A protein surface that mixes acidic side chains with exposed beta strands poses a double chemical problem. Burying a carboxylate costs it its water, so a binder has to offer something in return, while the aromatic and small residues on the strands call for a close fit in shape. The site here is such a surface, on a DUF2262 domain-containing protein from Luteimonas, and the binder is a nanobody.

Target sequence: MSIFDIWKSKKPKPIDRVELDKLGSVVWSDDDESWQGLVDGISFFIGIDDSSDRPIQPLIDYTESALLNDWLRDAVNAAKDKYAADHPQFADELADLSIESVHVYLRKGSRHLNCHLGYGASDRFWALDFIDYRCTGMGFDT

Starting nanobody: QVQLVESGGGLVQAGGSLRLSCAASGSTLPPLREGWYRQAPGKQRELVAAILAGGRTKYADSVKGRFTLSRDNAKNTVYLQMNSLKPEDTAVYYCNVFIVRNYWGQGTQVTVSS

The two are predicted to dock like this:
């Protein structure tokens, strides 16, 4: 009885490095409370859930669908087109941007993805927000 | 433009309390992280408390149980309630909001006298 009680932590620490079957190696970041990886030049961050010391499968699957299949790229292009239709002055700079990083996390039972655009000449910090597969916002900061 | 307005610092005796506020404006996207860092003279800036995108809150070990981070969504304002203050809490406290990049307040001085 007492030997097992010497473990005072209520939660295990997040595992520093996890090997994911399709997404490769991911490394824990204390500052972001997420596991960071890289696929095809896109940085991704999978947020921790309180139930697990490693990335949970729903977020792994969601990240795979976003980065290894085409839905995110297609959704970003559609959102760019819609934004440019309403704000034609941004059309050229949006066409010059591509997905630089994604942050995925679970909130109130839904999968969320925040997408940062980069790799272009724009001085603006463009981002999109998704709940599951639906874009819920797009904008920029300077 | 994202703008951060900090308030609530000052001088307080050990054992006292202060409440810091950070009002944010100028962005329609939810932040991935928002909270407070602090920096004492000659030391590196350190995280004090943060709310993360999934709704989790994180506290430095040195402030757990004494400091409470909260958010008023209607005012787009983050609060840091600091109770049982100690001289080692003396620092400049900075509001931080990470949306697509980090935004920092100008800092507010908290001084805890022994």

Residues are numbered sequentially along each chain, without an antibody numbering scheme. All structures here are computed, and every statement about binding is a prediction drawn from a modeled interface, with nothing measured.

In the starting model, the nanobody's CDR1 lies across strands carrying the target's H103, N114, A127 and D129. CDR2 meets the target's Y105 and acidic D30, E33 and D50, while CDR3 reaches F125, D141 and T142. Mutations are always in the nanobody, and each variant is compared with the baseline, the best design so far.

The first variant carries R101Q in CDR3, and predicted binding is weaker. The arginine rests against the target's F125 and hydrogen-bonds to the backbone of T142. Glutamine is shorter and uncharged, which may matter near the target's acidic D141. The variant cannot be placed reliably on the target, however, so that explanation is tentative.

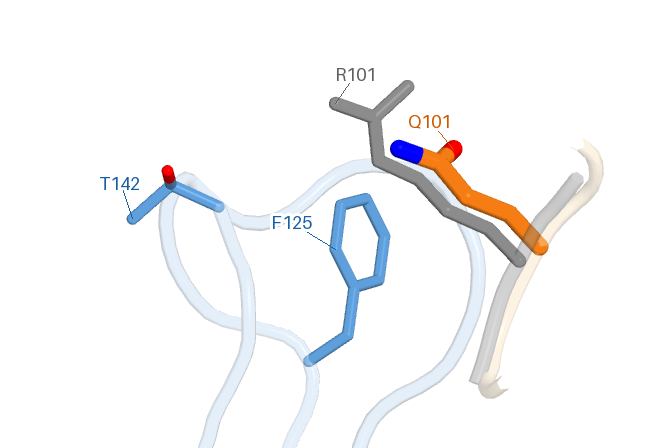
R101Q near the target's F125 and T142, with the old side chain in gray, the new one in orange and target residues in blue. Throughout, dashed lines are the polar contacts of just the one model drawn; the discussion ignores those that don't recur across predictions.

Pairing G54S in CDR2 with V100T in CDR3 makes predicted binding much stronger. G54 only grazes the target, whereas S54 sits against Y105 and forms a backbone hydrogen bond to R107. T100 has about the shape of valine but adds a hydroxyl: it keeps the contact with the target's F125, gives up H116 and hydrogen-bonds to D141. Elsewhere, the nanobody's A53 gains a backbone hydrogen bond to R107, its K58 a salt bridge to D30 and its F98 a contact with H103. Small polar residues appear to suit these spots, though the credit cannot be divided between them. Both mutations enter the baseline.

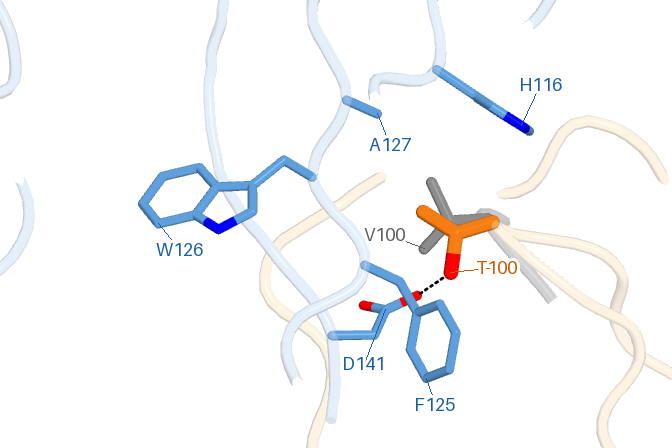
V100T with the target's H116, F125, A127 and D141.

L52Y, in CDR2, is predicted to be advantageous. Leucine touches only the target's E33. Tyrosine lies along both D32 and E33 and hydrogen-bonds to the backbone of D31, as the nanobody's R33 now does too. A broad ring tipped with a hydroxyl plausibly suits this acidic stretch because it covers surface while still offering a polar partner. Y52 is carried forward.

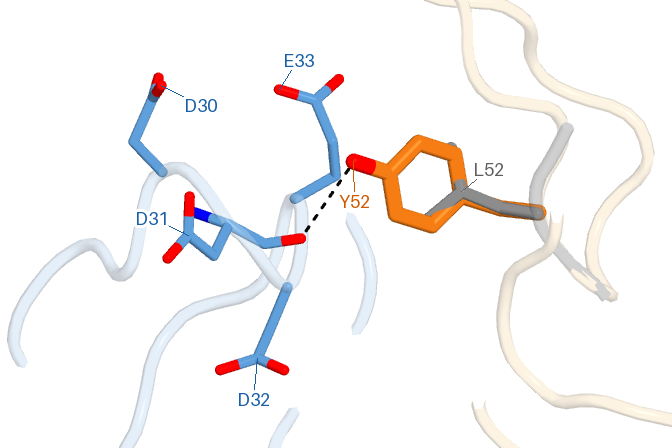
L52Y beside the target's D30, D31, D32 and E33.

Together, R56G in CDR2 and R101L in CDR3 are expected to hurt. R56 forms salt bridges with the target's E33 and D50 and leans on I48, despite the like charge of K11 nearby. Glycine keeps no lasting contact. L101 still meets F125, but the nanobody's L29 loses touch with G139. The lost salt bridges are a likely cost, although each mutation removes a positive charge and either could contribute. The baseline stays.

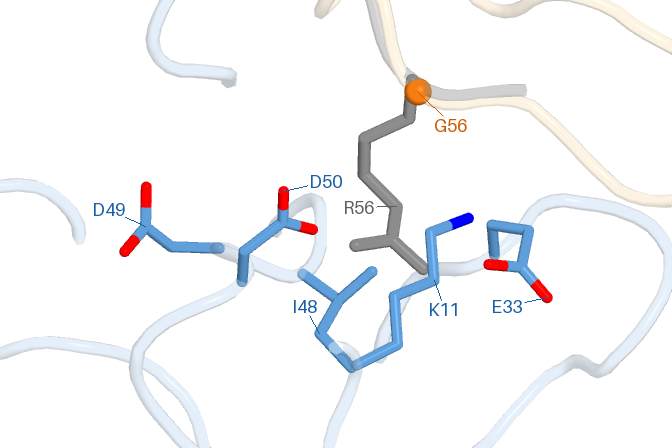
R56G with the target's K11, E33, I48 and D50.

With P30S in CDR1, predicted binding is stronger. Proline rests against the target's D129, while serine only brushes D129 and N114, so the contacts do not explain the gain. Serine may let the loop relax, or may be an easier neighbor for a carboxylate. S30 joins the baseline.

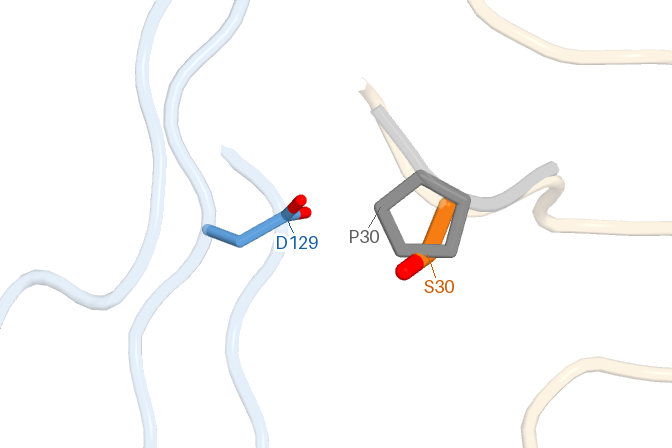
P30S next to the target's D129.

R101Y is predicted to be damaging. Tyrosine keeps the contact with the target's F125 but lacks arginine's hydrogen bond to the T142 backbone. Next door, the nanobody's T100 loses its hydrogen bond to D141 and settles against H116. As with glutamine, the charge is gone, and covering F125 does not seem to make up for what arginine offers. R101 stays.

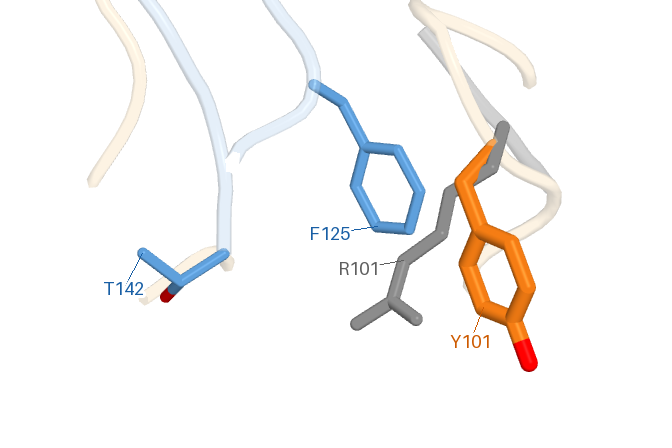
R101Y with the target's F125 and T142.

Predicted binding is much weaker for L29Y in CDR1. Leucine lies on the target's A127 and G139, whose minimal side chains let it approach the sheet closely. A rigid aromatic ring may not fit there, but the model gives no dependable placement for this variant, so a clash is only a guess. Leucine is kept.

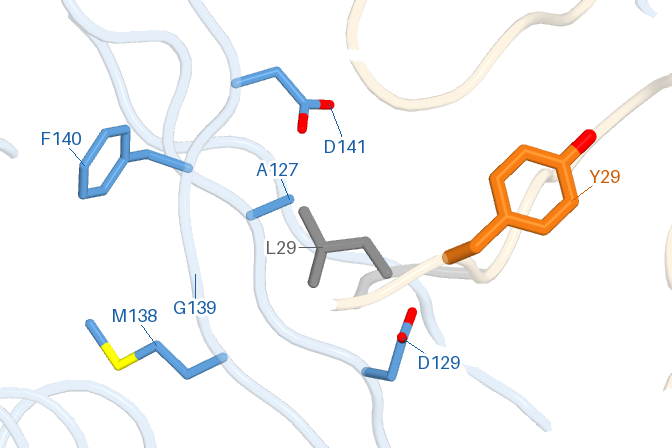
L29Y, with the variant laid onto the earlier design's pose, near the target's A127, D129 and G139.

A53D, in CDR2, is expected to hurt badly. Like alanine, aspartate contacts the target's Y105, and it also makes a backbone hydrogen bond to R107, so the contacts alone do not account for the drop. One reading is that a carboxylate pressed against an aromatic ring loses water without gaining a salt bridge, while adding negative charge near an acidic site. A53 remains.

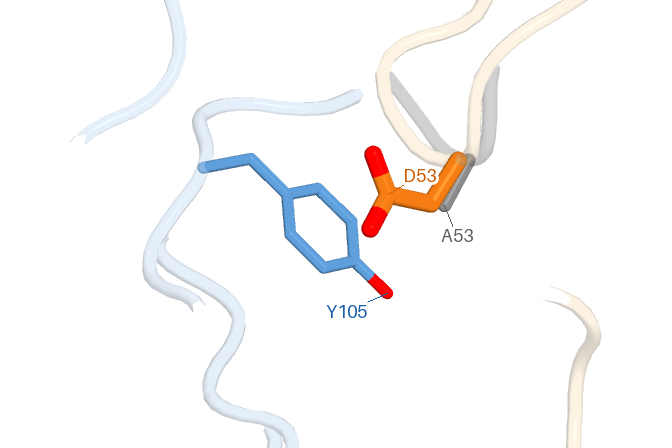
A53D beside the target's Y105.

T57V, also in CDR2, leaves predicted binding about the same. Both residues hydrogen-bond to the target's K11 through their own backbone, which probably explains why exchanging a hydroxyl for a methyl matters so little. With nothing gained, the baseline keeps threonine.

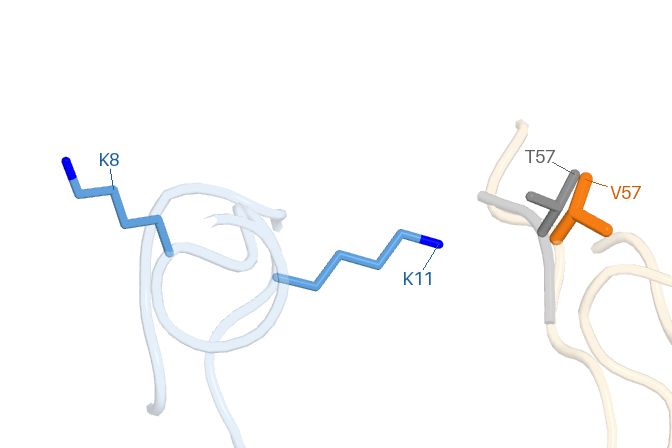
T57V near the target's K8 and K11.

The combination of R33K in CDR1 and A53G in CDR2 is predicted to be tolerated, with little net change. Lysine preserves arginine's hydrogen bond to the backbone of the target's D31. Glycine gives up the Y105 contact but makes a backbone hydrogen bond to R107. The nanobody's S30 gains hydrogen bonds to N114 and D129 and its L32 reaches Y105, while R101 lets go of T142. Gains and losses may cancel, and neither mutation is adopted.

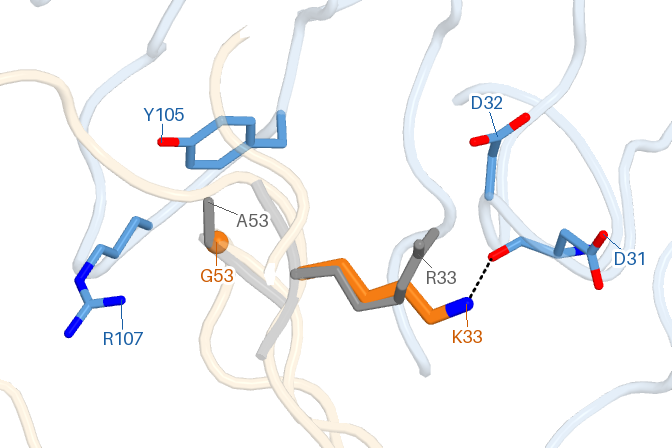
A53G and R33K with the target's D31, D32, Y105 and R107.

G26V in CDR1 weakens predicted binding. Glycine barely reaches the target's D141, and valine has no persistent contact at all. The neighboring S27, however, loses its hydrogen bond to D141. Glycine allows backbone angles that a branched residue resists, so the cost may come through the shape of the loop. G26 is retained.

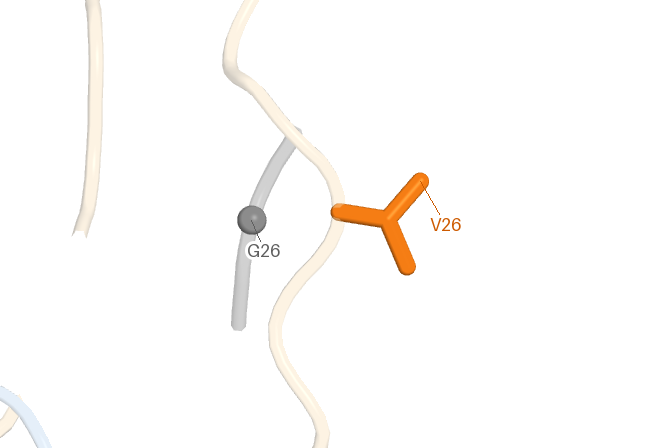
G26V, with no target residue close enough to be drawn.

For L29R, predicted binding is essentially unchanged. Arginine keeps leucine's contacts with the target's A127 and G139, extends to F140, hydrogen-bonds to the A127 backbone and forms a salt bridge with D129. The nanobody's Q1, A53 and I99 also gain contacts, while R101 loses its bond to T142. A flexible chain seems to fit where tyrosine's ring may not, but the cost of desolvating and ordering it could offset the new bonds. More contacts need not mean a better design, and L29 stays.

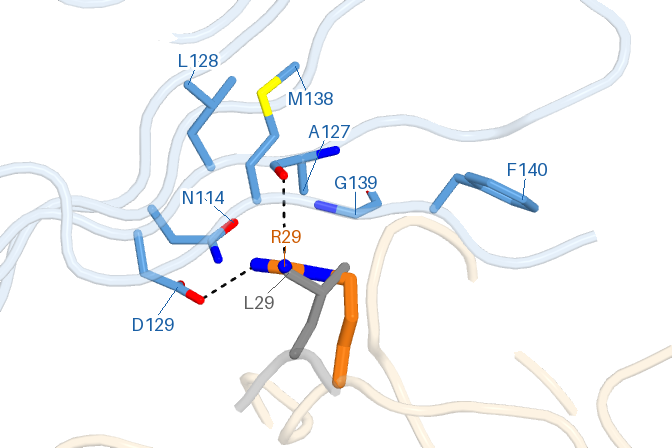
L29R among the target's A127, D129, G139 and F140.

When S54D in CDR2 is combined with R101F in CDR3, predicted binding is far weaker. D54 still touches the target's Y105 but loses the backbone hydrogen bond to R107, and F101 keeps F125 without bonding to T142. The nanobody's R56 slips off I48 and its T57 off K11, though Q1 and A53 gain backbone hydrogen bonds. The pair makes the nanobody more negative against an acidic site, echoing A53D and R101Y, but the blame cannot be assigned to either mutation. Both are dropped.

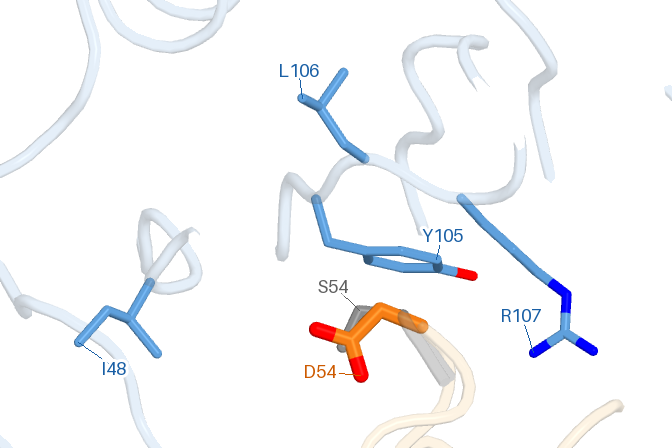
S54D with the target's I48, Y105, L106 and R107.

L32F in CDR1 is predicted to be severely damaging. Leucine nestles against the target's H103 and N114. Phenylalanine keeps H103 but trades N114 for the target's D32. The ring is probably too large or too flat for the leucine's place, and it offers the carboxylate no conventional hydrogen bond. The baseline keeps L32.

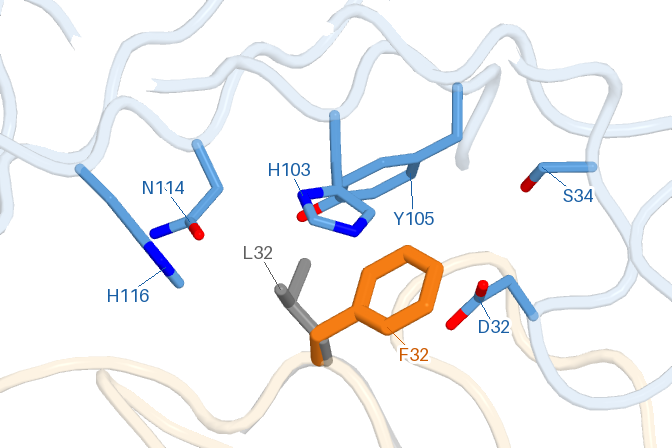
L32F with the target's D32, H103, Y105 and N114.

Y52L restores the starting residue and is expected to hurt. Leucine again touches only the target's E33, giving up D32 and the hydrogen bond to the D31 backbone. The nanobody's T57 also loses its bond to K11, and K58 its salt bridge to E33. This agrees with L52Y and suggests that tyrosine steadies the rest of CDR2, so Y52 stays.

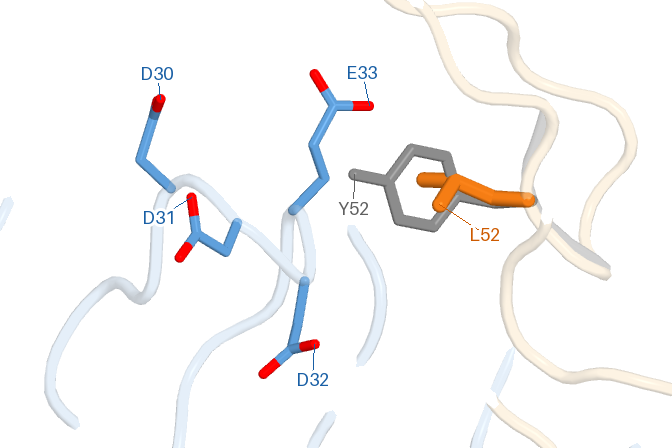
Y52L beside the target's D30, D31, D32 and E33.

R56K gives weaker predicted binding. Lysine retains the contact with the target's I48 and the salt bridge to D50, and it is no longer close to K11, but the salt bridge to E33 disappears. Charge alone is evidently not enough: arginine's longer reach and wider guanidinium group probably let it span the acids. R56 is kept.

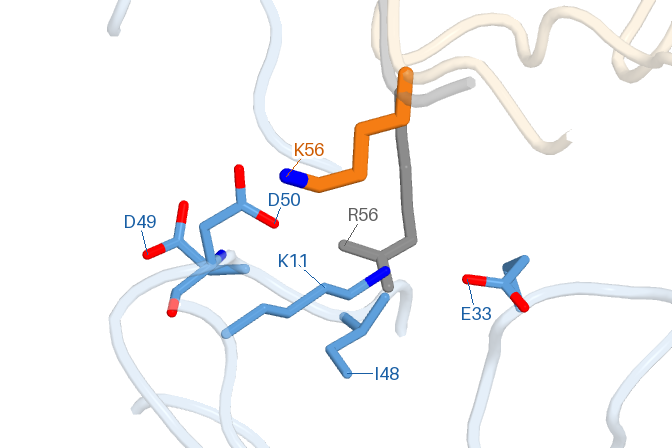
R56K with the target's K11, E33, I48 and D50.

With Y52I, predicted binding falls sharply. Isoleucine only skims the target's E33 and R107, losing tyrosine's hold on D31 and D32. The nanobody's A53 gains a backbone hydrogen bond to R107, but T57 loses its bond to K11. Isoleucine has no hydroxyl, and its branch near the backbone may leave it even less able than leucine to reach the acidic stretch. Tyrosine remains.

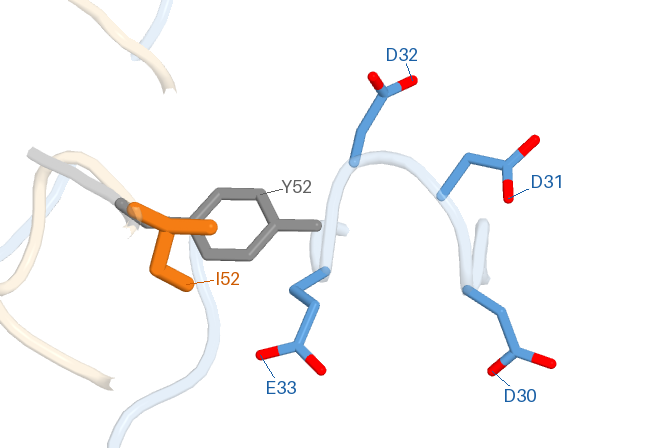
Y52I beside the target's D30, D31, D32 and E33.

The best design overall is the baseline carrying P30S, L52Y, G54S and V100T. Its predicted binding is much stronger than that of the starting nanobody, and its interface is modeled with confidence.

Final nanobody: QVQLVESGGGLVQAGGSLRLSCAASGSTLSPLREGWYRQAPGKQRELVAAIYASGRTKYADSVKGRFTLSRDNAKNTVYLQMNSLKPEDTAVYYCNVFITRNYWGQGTQVTVSS

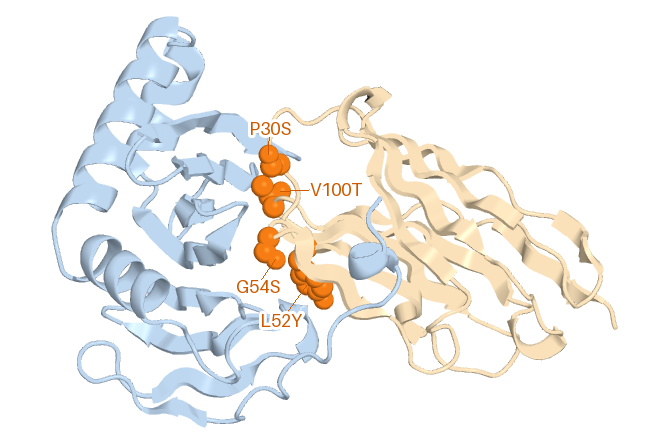
The whole final complex, with the target in pale blue, the nanobody in pale orange and the side chains that differ from the start as orange spheres.

For this target, the predictions favor a CDR2 that meets the acids with hydrogen bond donors and positive charge. That means tyrosine at 52 along the target's D31 to E33, and arginine at 56 between E33 and D50, supported by K58 at D30 and E33. Small, uncharged residues are favored at 53 and 54 beside the target's Y105 and R107. In CDR3, the preferred arrangement is threonine at 100 and arginine at 101, covering the target's F125 and bonding to D141 and T142, although T100 and S54 are supported only as a pair. In CDR1, the predictions favor leucine at 32, leucine or arginine at 29, serine over proline at 30 and glycine at 26.

The changes to avoid, by the same predictions, are aromatic rings at 29 and 32, aliphatic residues at 52, aspartate at 53 and possibly 54, and replacement of the arginines at 56 and 101, even by lysine in the case of 56. Position 57, which contacts the target through its backbone, appears more forgiving.